Substitutions in a nanobody against an HXXEE domain-containing protein

Target, an HXXEE domain-containing protein from Rhodococcus: MPAPSRVVAWGLFASWLVHDLEESATMPATSRVLASRLAESSSPVARALGERVVTTHRESAVAIALMGTLVATAAARGARTGGRDRFFQAVLAGLHGHVLTHLGASVALRGYSTGVVTAVTVVLPYSLWARRQLRTRGVLVEGNGPYAEGVAVLVPAVLGVHGAARLLRRR

Starting nanobody, numbered sequentially like the target: QVQLVESGGGLVQPGGRLRLSCAASGFTSGIAVMQWYRQSPGTERELVAAILLVGGITDYGDSVKGRFTISRDNAKTTVYLEMNSLKPEDTATYYCSAYALFYEYWGRGTQVTVSS

Predicted complex (target, then binder):
């Protein structure tokens, strides 16, 4: 029995928002921990990365606001199409799959990674449920395609909004 | 142990109101959605209302929009169904469900009977 399309679609934005608010609040501190660990590496590449990973509250907030328009657009298209929209399904799949990056980061850090609490307690339950709802409606695009599309959309978008946020904060 | 416990059902006259509760306990993982379904004898189970626990986004089946309200307790994993302007057609067994990770869990149901 399918759930109403409004909950499935707008749950994407709500879940993303709660998740990214955790990231915004915790990213400056956790990025400093990561930078410190990379600075201790014998690898020159890791040390160079450590010099660049520190993220400010302002940078995080700007990047998350810009990503919010992308995610809201995906949710709106999902709501209007009963979840059929390919962009909505790609963003949903990408958000679902990216939980693994938070878990991997926590394993690597042997502790908290930014956003990991809401990734596990909010994003994972929502995204599993949402994808199941799309499957029961017969509209879910099966296989790895939506995940590949989600990576192709979300990774460049994240890199771009962080880059833009760093350029804009020069004021 | 995972449990969903419905309460608040009963007999009511047409035009009356009832409030159903569903208390969730024993969940170690996050609950994404809690829902109310209903089923009358000889019919298929019908979605009545759903609430996404993150953000509190709600929606309703067409036959109950404007008359029923789903809500939740902020401090507990408990959801409510406020049923107003009840009609004989609303007579059914009402089931609470919760979706957590890979599984959908169901309560035992509570009977609502609307009769003069």
């Amino acid at each position: 029995m399918p759930a109403p399309s409004r909950v499935v679609a707008w749950g994407l934005f709500a879940s993303w928002l709660v998740h990214d608010l955790e990231e915004s609040a915790t990213m400056p501190a956790t990025s400093r921990v990561l930078a410190s660990r990379l600075a201790e590496s014998s690898s020159p590449v890791a040390r160079a990365l450590g010099e660049r990973v520190v993220t400010t509250h302002r940078e995080s907030a700007v990047a998350i606001a810009l990503m919010g328009t992308l995610v809201a657009t995906a949710a709106a298209r999902g709501a209007r199409t009963g979840g059929r929209d390919r962009f909505f399904q790609a963003v949903l799949a990408g958000l679902h799959g990216h939980v693994l990056t938070h878990l991997g980061a926590s394993v690597a850090l042997r502790g908290y990674s930014t956003g990991v609490v809401t990734a596990v307690t909010v994003v994972l339950p929502y995204s599993l449920w949402a994808r199941r709802q799309l499957r029961t409606r017969g509209v879910l695009v099966e296989g790895n395609g939506p995940y590949a599309e989600g990576v192709a959309v979300l990774v460049p978008a994240v890199l771009g909004v962080h880059g833009a946020a760093r350029l804009l904060r020069r004021r | 142990q995972v449990q969903l416990v419905e309460s608040g059902g009963g007999l009511v006259q047409p035009g009356g109101r009832l409030r159903l509760s569903c208390a969730a306990s024993g969940f170690t993982s996050g609950i994404a959605v809690m829902q109310w379904y209903r089923q009358s004898p000889g019919t298929e189970r019908e979605l009545v209302a759903a609430i996404l626990l993150v953000g509190g986004i709600t929606d309703y089946g067409d036959s109950v929009k404007g008359r029923f309200t789903i809500s939740r307790d902020n401090a507990k994993t408990t959801v409510y169904l406020e049923m107003n302007s009840l009609k004989p057609e609303d007579t059914a067994t009402y089931y609470c469900s919760a979706y957590a990770l890979f599984y959908e869990y169901w309560g035992r149901g509570t009977q609502v009977t609307v009769s003069s």

All structures and binding outcomes described here were predicted by computation rather than measured.

Variant 1. Compared with the starting design, the first baseline, p.Ile57His/p.Phe102Ile was predicted to bind far more weakly. Ile57 in CDR2 had rested against target Val7 and Trp10, and Phe102 in CDR3 against target Leu128. The variant had no reliable pose from which to read new contacts. A polar histidine may have suited its hydrophobic neighbors poorly, but this pair alone could not show which substitution was responsible.

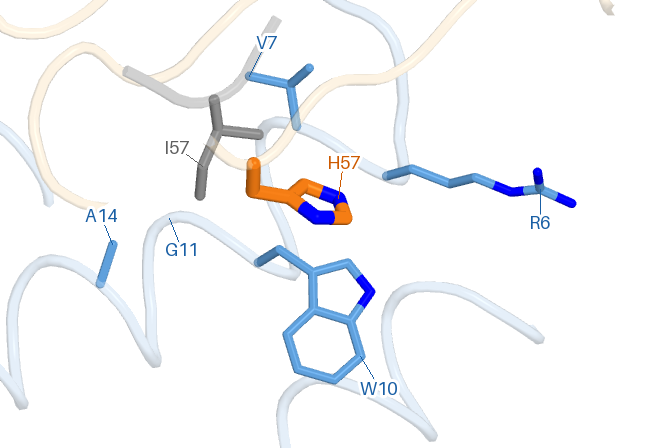
The p.Ile57His site near target Val7 and Trp10, with the old side chain gray, the new one orange and target residues blue. Here and below, any dashes link polar atoms that lie close in one sampled model; the description keeps to bonds found in a majority of the models.

Variant 2. After p.Phe102Ile alone, the binder showed a predicted gain in affinity and became the baseline. Where the ring had reached only target Leu128, the branched isoleucine lay against both Leu124 and Leu128, plausibly a better fit to this aliphatic helix face. Binder Leu101 lost its own contact with Leu124, while binder Gln35 gained packing and a hydrogen bond with target Trp129, and binder Ala50 met target Pro4. By inference, His57 had caused the loss in variant 1.

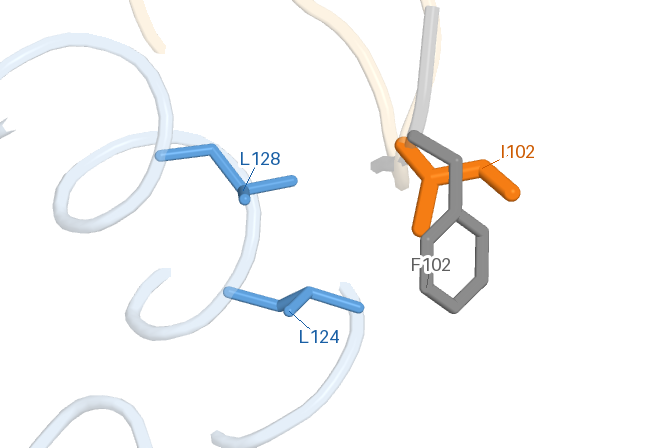
The p.Phe102Ile substitution beside target Leu124 and Leu128.

Variant 3. The computed outcome for p.Asp59Lys/p.Tyr99Leu was a large loss against the baseline. Asp59 in CDR2 had packed on target Pro4 and Arg6 and formed hydrogen bonds with the backbone of Ser5 and Arg6. Tyr99 in CDR3 had lain on target Trp129 and made a hydrogen bond to Arg132. No dependable pose emerged. Reversing the charge beside an arginine was a likely cause, although the tyrosine's ring and hydroxyl had also gone.

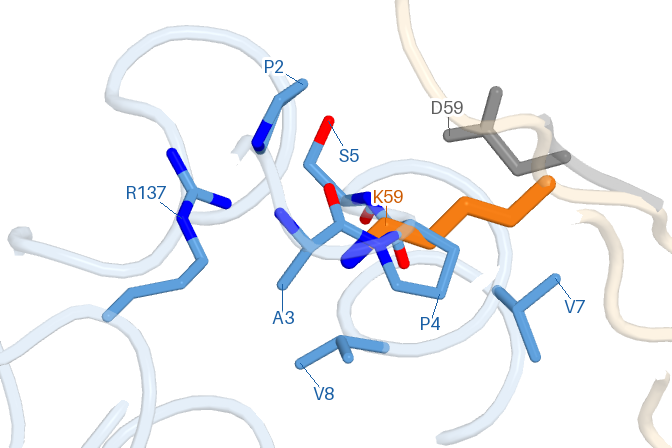
The p.Asp59Lys site with target Pro4, Ser5 and Val7.

Variant 4. With p.Val33Ile/p.Tyr99Phe, the model indicated that binding would probably be improved, and both substitutions were carried forward. Ile33 in CDR1 kept the valine's contact with target Trp129. Phe99 gave up the hydrogen bond to target Arg132 but spread across Pro125, Leu128 and Trp129. Broader nonpolar packing may have outweighed the lost bond, though neither substitution was tested separately.

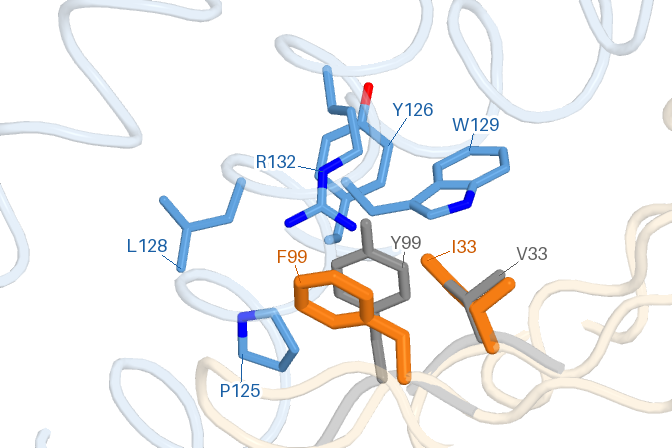
The p.Val33Ile/p.Tyr99Phe substitutions among target Pro125, Leu128, Trp129 and Arg132.

Variant 5. Set against the new baseline, p.Ile33Leu/p.Ile102Val was expected to bind much more weakly. The binder's isoleucines had covered target Trp129 from position 33, and Leu124 and Leu128 from position 102. The variant could not be placed with confidence. Both replacements were hydrophobic, so shape may have mattered: leucine branches farther from the backbone, and valine is a carbon shorter.

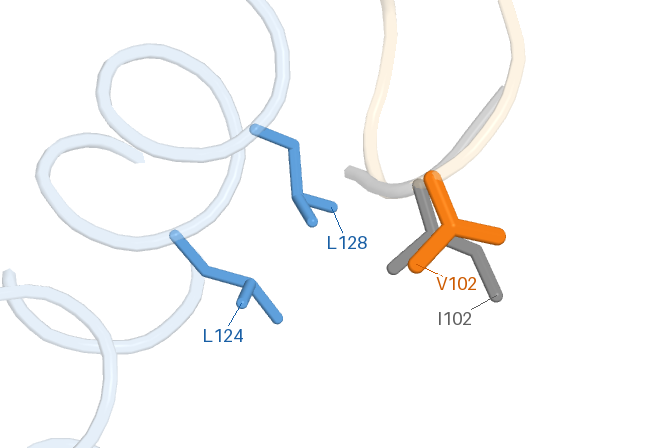
The p.Ile102Val site next to target Leu124 and Leu128.

Variant 6. Following p.Ile33Gln, predicted affinity fell far below the baseline. Binder Ile33 had offered a nonpolar surface to the indole of target Trp129, and with glutamine the pose became uncertain. This single substitution suggested that a flexible, polar amide was a poor replacement for a compact hydrophobic group here.

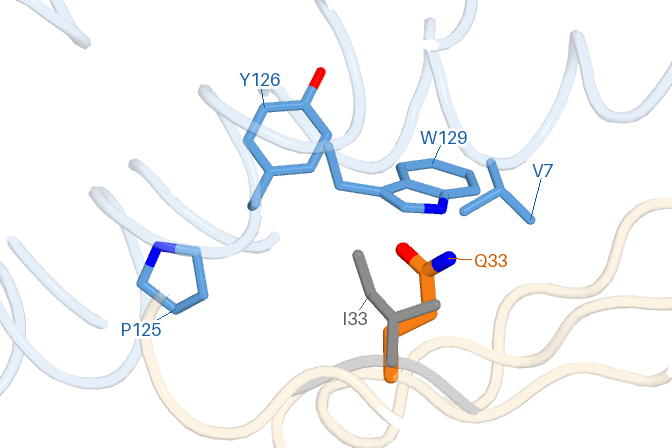
The p.Ile33Gln site near target Pro125, Tyr126 and Trp129.

Variant 7. For p.Leu101Ala/p.Ile102Phe, the modelled result was a large loss relative to the baseline. In CDR3, Leu101 had packed against target Val120, whereas alanine only grazed Pro125. Phe102 retained target Leu124 and Leu128 and added Pro125, but the binder shifted. Its Ala50 gained target Val7 and its Leu52 gained Val7 and Trp10, while its Ala32 left Pro125 and its Gln35 lost both packing and hydrogen bonding with Trp129. The new contacts apparently did not make up for those surrendered.

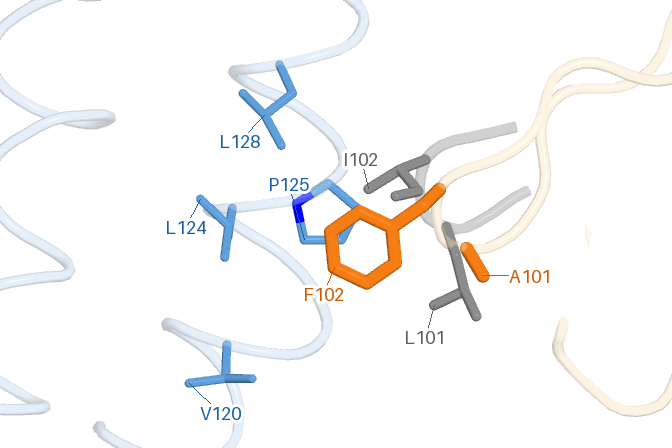
The p.Leu101Ala/p.Ile102Phe substitutions along target Val120, Leu124, Pro125 and Leu128.

Variant 8. Binding was predicted to be severely compromised by p.Ser29Leu/p.Asp59Trp. Ser29 in CDR1 had only brushed target Thr121, while binder Asp59 had lain against target Arg6 and bonded to the backbone of Ser5 and Arg6. No trustworthy pose remained. A bulky indole cannot accept hydrogen bonds as a carboxylate does, which made position 59 the likelier source of the loss.

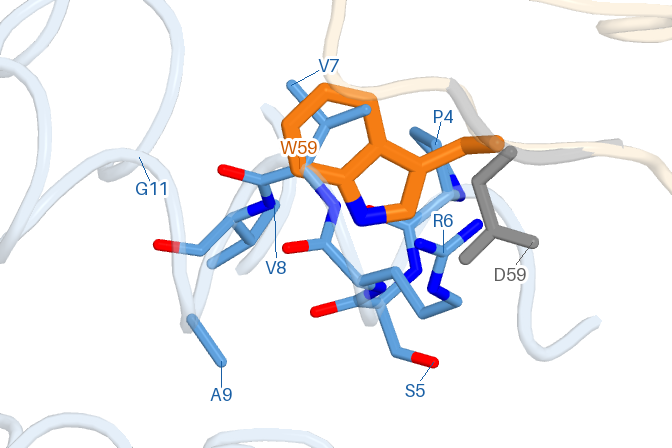
The p.Asp59Trp site by target Ser5, Arg6 and Val7.

Variant 9. The p.Asp59Met variant was computed to bind far more weakly than the baseline. It too lacked a credible pose, and this time the aspartate was the only binder residue replaced. Target Ser5 and Arg6 lie where a loop enters a helix, a place where exposed backbone NH groups often welcome a carboxylate. Methionine could supply packing, but presumably not those hydrogen bonds or a charge complementary to Arg6.

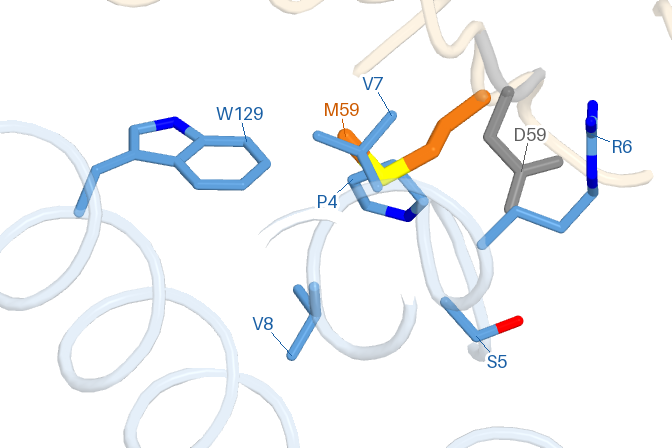
The p.Asp59Met site with target Pro4, Ser5, Arg6 and Val7.

Variant 10. After p.Thr58Val/p.Asp59Glu, the binder showed a predicted loss in affinity relative to the baseline. In CDR2, Thr58 had formed a backbone hydrogen bond with target Arg6, whereas Val58 merely skimmed Val7. Glu59 bonded to target Ser5, including its backbone, packed on Ser5 and Val7, and formed a salt bridge with Arg137, but it lacked the aspartate's contacts with Arg6. Keeping the charge may have preserved the pose, while losing Arg6 at both positions may have weakened it.

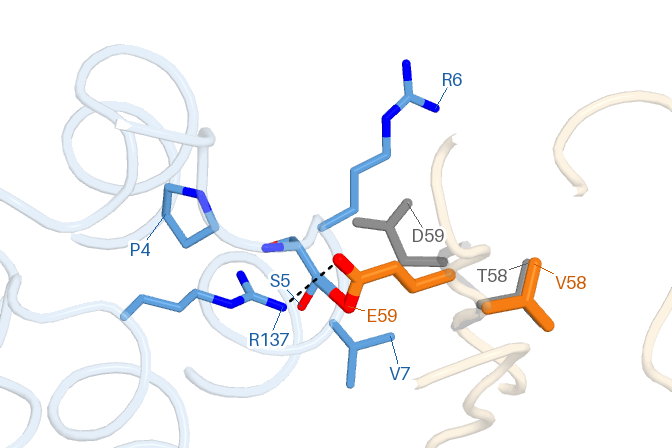
The p.Thr58Val/p.Asp59Glu substitutions near target Ser5, Arg6, Val7 and Arg137.

Variant 11. With the baseline as the point of comparison, the predicted outcome for p.Leu101Trp was a loss. The tryptophan kept the leucine's contact with target Val120 and added Leu124, but binder Leu52 lost target Tyr126. The larger ring may have nudged the binder out of its preferred seating, although the contacts did not clearly explain the result.

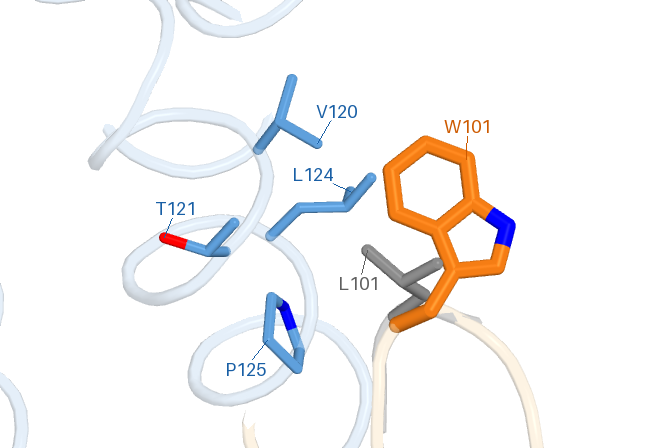
The p.Leu101Trp substitution beside target Val120 and Leu124.

Variant 12. In the model, p.Gln35Glu/p.Thr58Ser left binding greatly impaired relative to the baseline. Gln35 in CDR1 had packed and hydrogen-bonded with target Trp129, and binder Thr58 had made its backbone bond with target Arg6. The variant's placement was unreliable. Glutamate may have been costly to bury against the indole, and serine removed a methyl group that could have steadied CDR2. Their effects could not be separated.

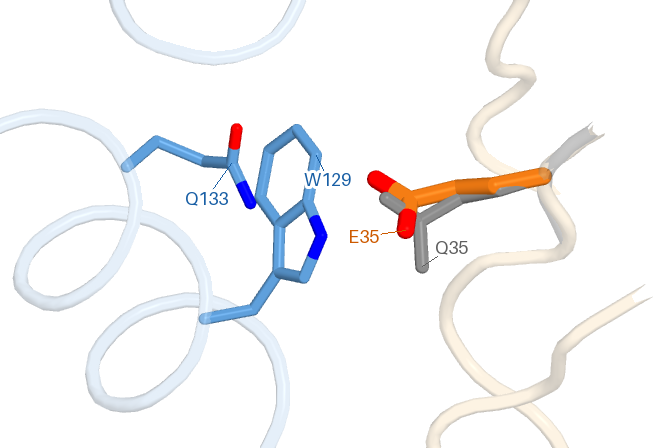
The p.Gln35Glu site near target Trp129 and Gln133.

Variant 13. The p.Ala50Pro/p.Gly55Ala variant was predicted to bind more tightly than the baseline and took its place. In CDR2, Ala50 had scarcely reached target Val7 and Trp129, whereas proline packed against both. Ala55 lightly touched target Ala14, where glycine had made no consistent contact. Binder Leu52 lost target Tyr126, and binder Val54 lost target Val122. Filling the space at position 50 was a plausible explanation, but either substitution could also have stiffened CDR2.

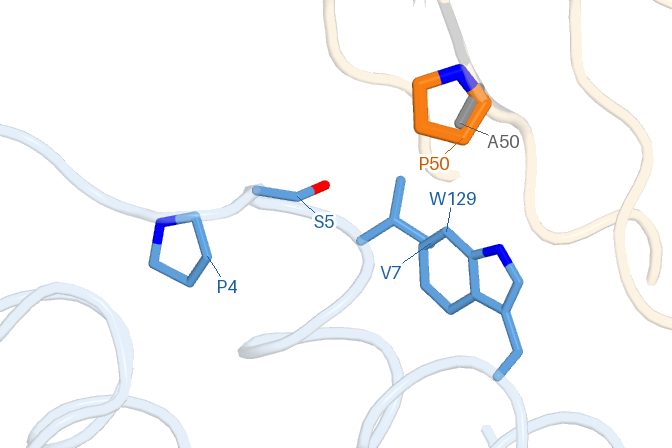
The p.Ala50Pro substitution between target Val7 and Trp129.

Variant 14. After p.Pro50Tyr, computed affinity dropped far below the new baseline. Binder Pro50 had fitted against target Val7 and Trp129, and tyrosine yielded no convincing pose. Since both alanine and proline had been accommodated, the space was probably too small for an aromatic ring.

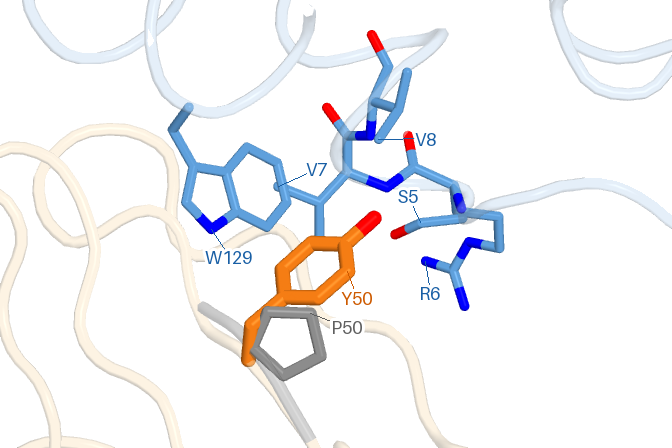
The p.Pro50Tyr site with target Val7 and Trp129.

Variant 15. The expected outcome for p.Asp59Leu/p.Leu101Met was a large loss against the baseline. Binder Asp59 had packed on target Arg6 and bonded to its backbone, and binder Leu101 had covered target Val120 and Thr121. The new contacts could not be established. Removing the carboxylate might have been enough, as in variant 9, so little could be learned about Met101.

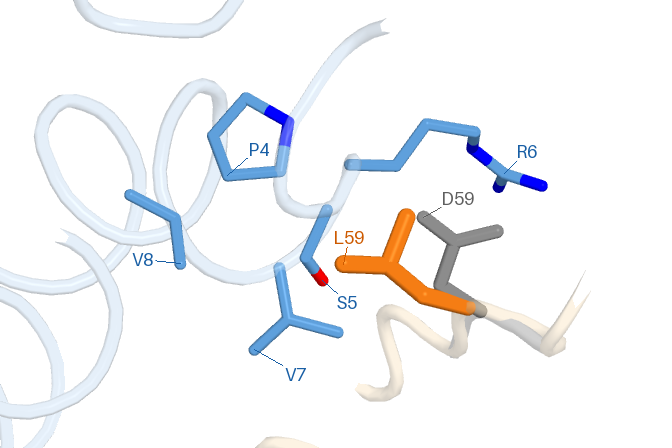
The p.Asp59Leu site beside target Ser5, Arg6 and Val7.

Variant 16. With p.Ile33Val/p.Phe99Ile, predicted binding was essentially unchanged, and the baseline was retained. Binder Val33 still met target Trp129. Binder Ile99 kept the phenylalanine's contacts with target Pro125 and Trp129 but not Leu128, while binder Leu52 regained target Tyr126. An aromatic ring thus seemed dispensable at position 99, at least in this combination.

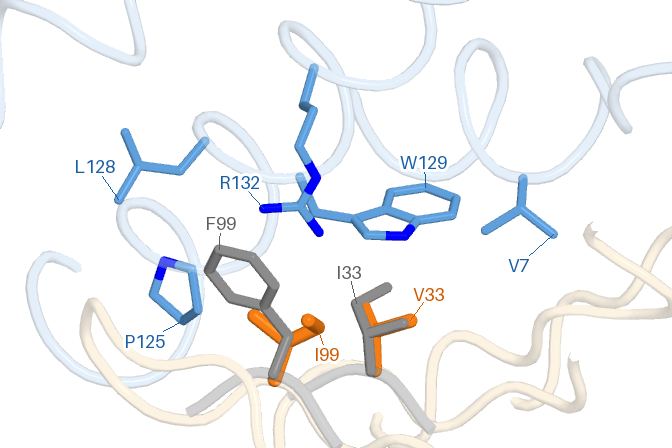
The p.Ile33Val/p.Phe99Ile substitutions near target Pro125, Leu128 and Trp129.

Variant 17. Against the baseline, p.Thr58Ile/p.Asp59Lys was predicted to bind far more weakly. Binder Thr58 had by then only grazed target Arg6 and Val7, while binder Asp59 still packed on Arg6 and bonded to its backbone. The pose could not be determined reliably. As in variant 3, lysine removed a hydrogen-bond acceptor and brought positive charge toward an arginine, though Ile58 may have contributed.

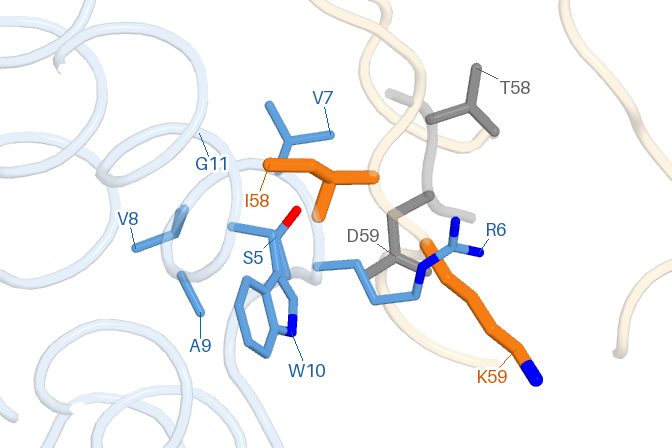
The p.Thr58Ile/p.Asp59Lys site along target Ser5, Arg6 and Val7.

The best design overall was variant 13, which carried p.Val33Ile/p.Ala50Pro/p.Gly55Ala/p.Tyr99Phe/p.Phe102Ile. It was predicted to bind far better than the starting nanobody, with a confidently modelled interface.

Final sequence: QVQLVESGGGLVQPGGRLRLSCAASGFTSGIAIMQWYRQSPGTERELVAPILLVAGITDYGDSVKGRFTISRDNAKTTVYLEMNSLKPEDTATYYCSAFALIYEYWGRGTQVTVSS

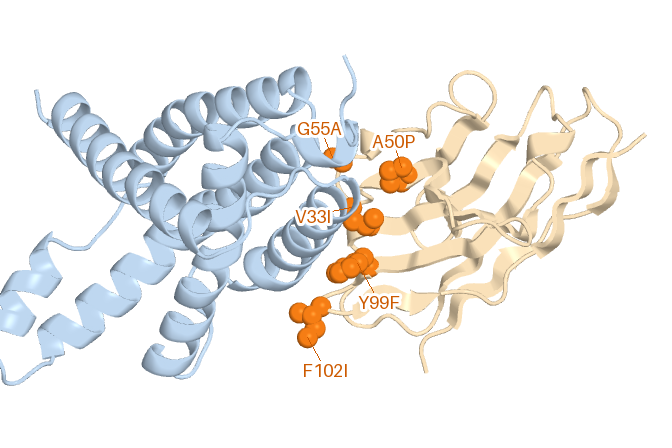
The final complex, with the target pale blue, the binder pale orange and side chains that differ from the start as orange spheres.

The predictions favored a binder that covered the target's helical surfaces with closely fitting hydrophobic side chains. Target Trp129 was the hub, met by binder Ile33, Gln35, Pro50 and Phe99. Position 33 suited isoleucine or valine, position 99 phenylalanine or isoleucine, and position 50 a compact residue that also reached target Val7. Neutral Gln35 supplied a hydrogen bond. Nearby, binder Ile102 was preferred to phenylalanine on target Leu124 and Leu128, and Leu101 to tryptophan by Val120. Binder Ile57 covered target Val7 and Trp10. Binder Ala32 on target Pro125, Val54 on Val18 and the salt bridge from Glu104 to Arg132 persisted but were never varied.

The clearest polar preference was for binder Asp59 at target Arg6. Every variant that replaced it was predicted to bind more weakly, and only the one with glutamate kept a defined pose. The predictions therefore argued against removing that carboxylate, putting glutamine at position 33 or, by inference, histidine at 57, and adding large rings at 50 or 101. Leu33, Glu35, Ala101, Val102 and the replacements at 58 also appeared in unfavorable variants, but only in pairs, so their individual effects remained uncertain.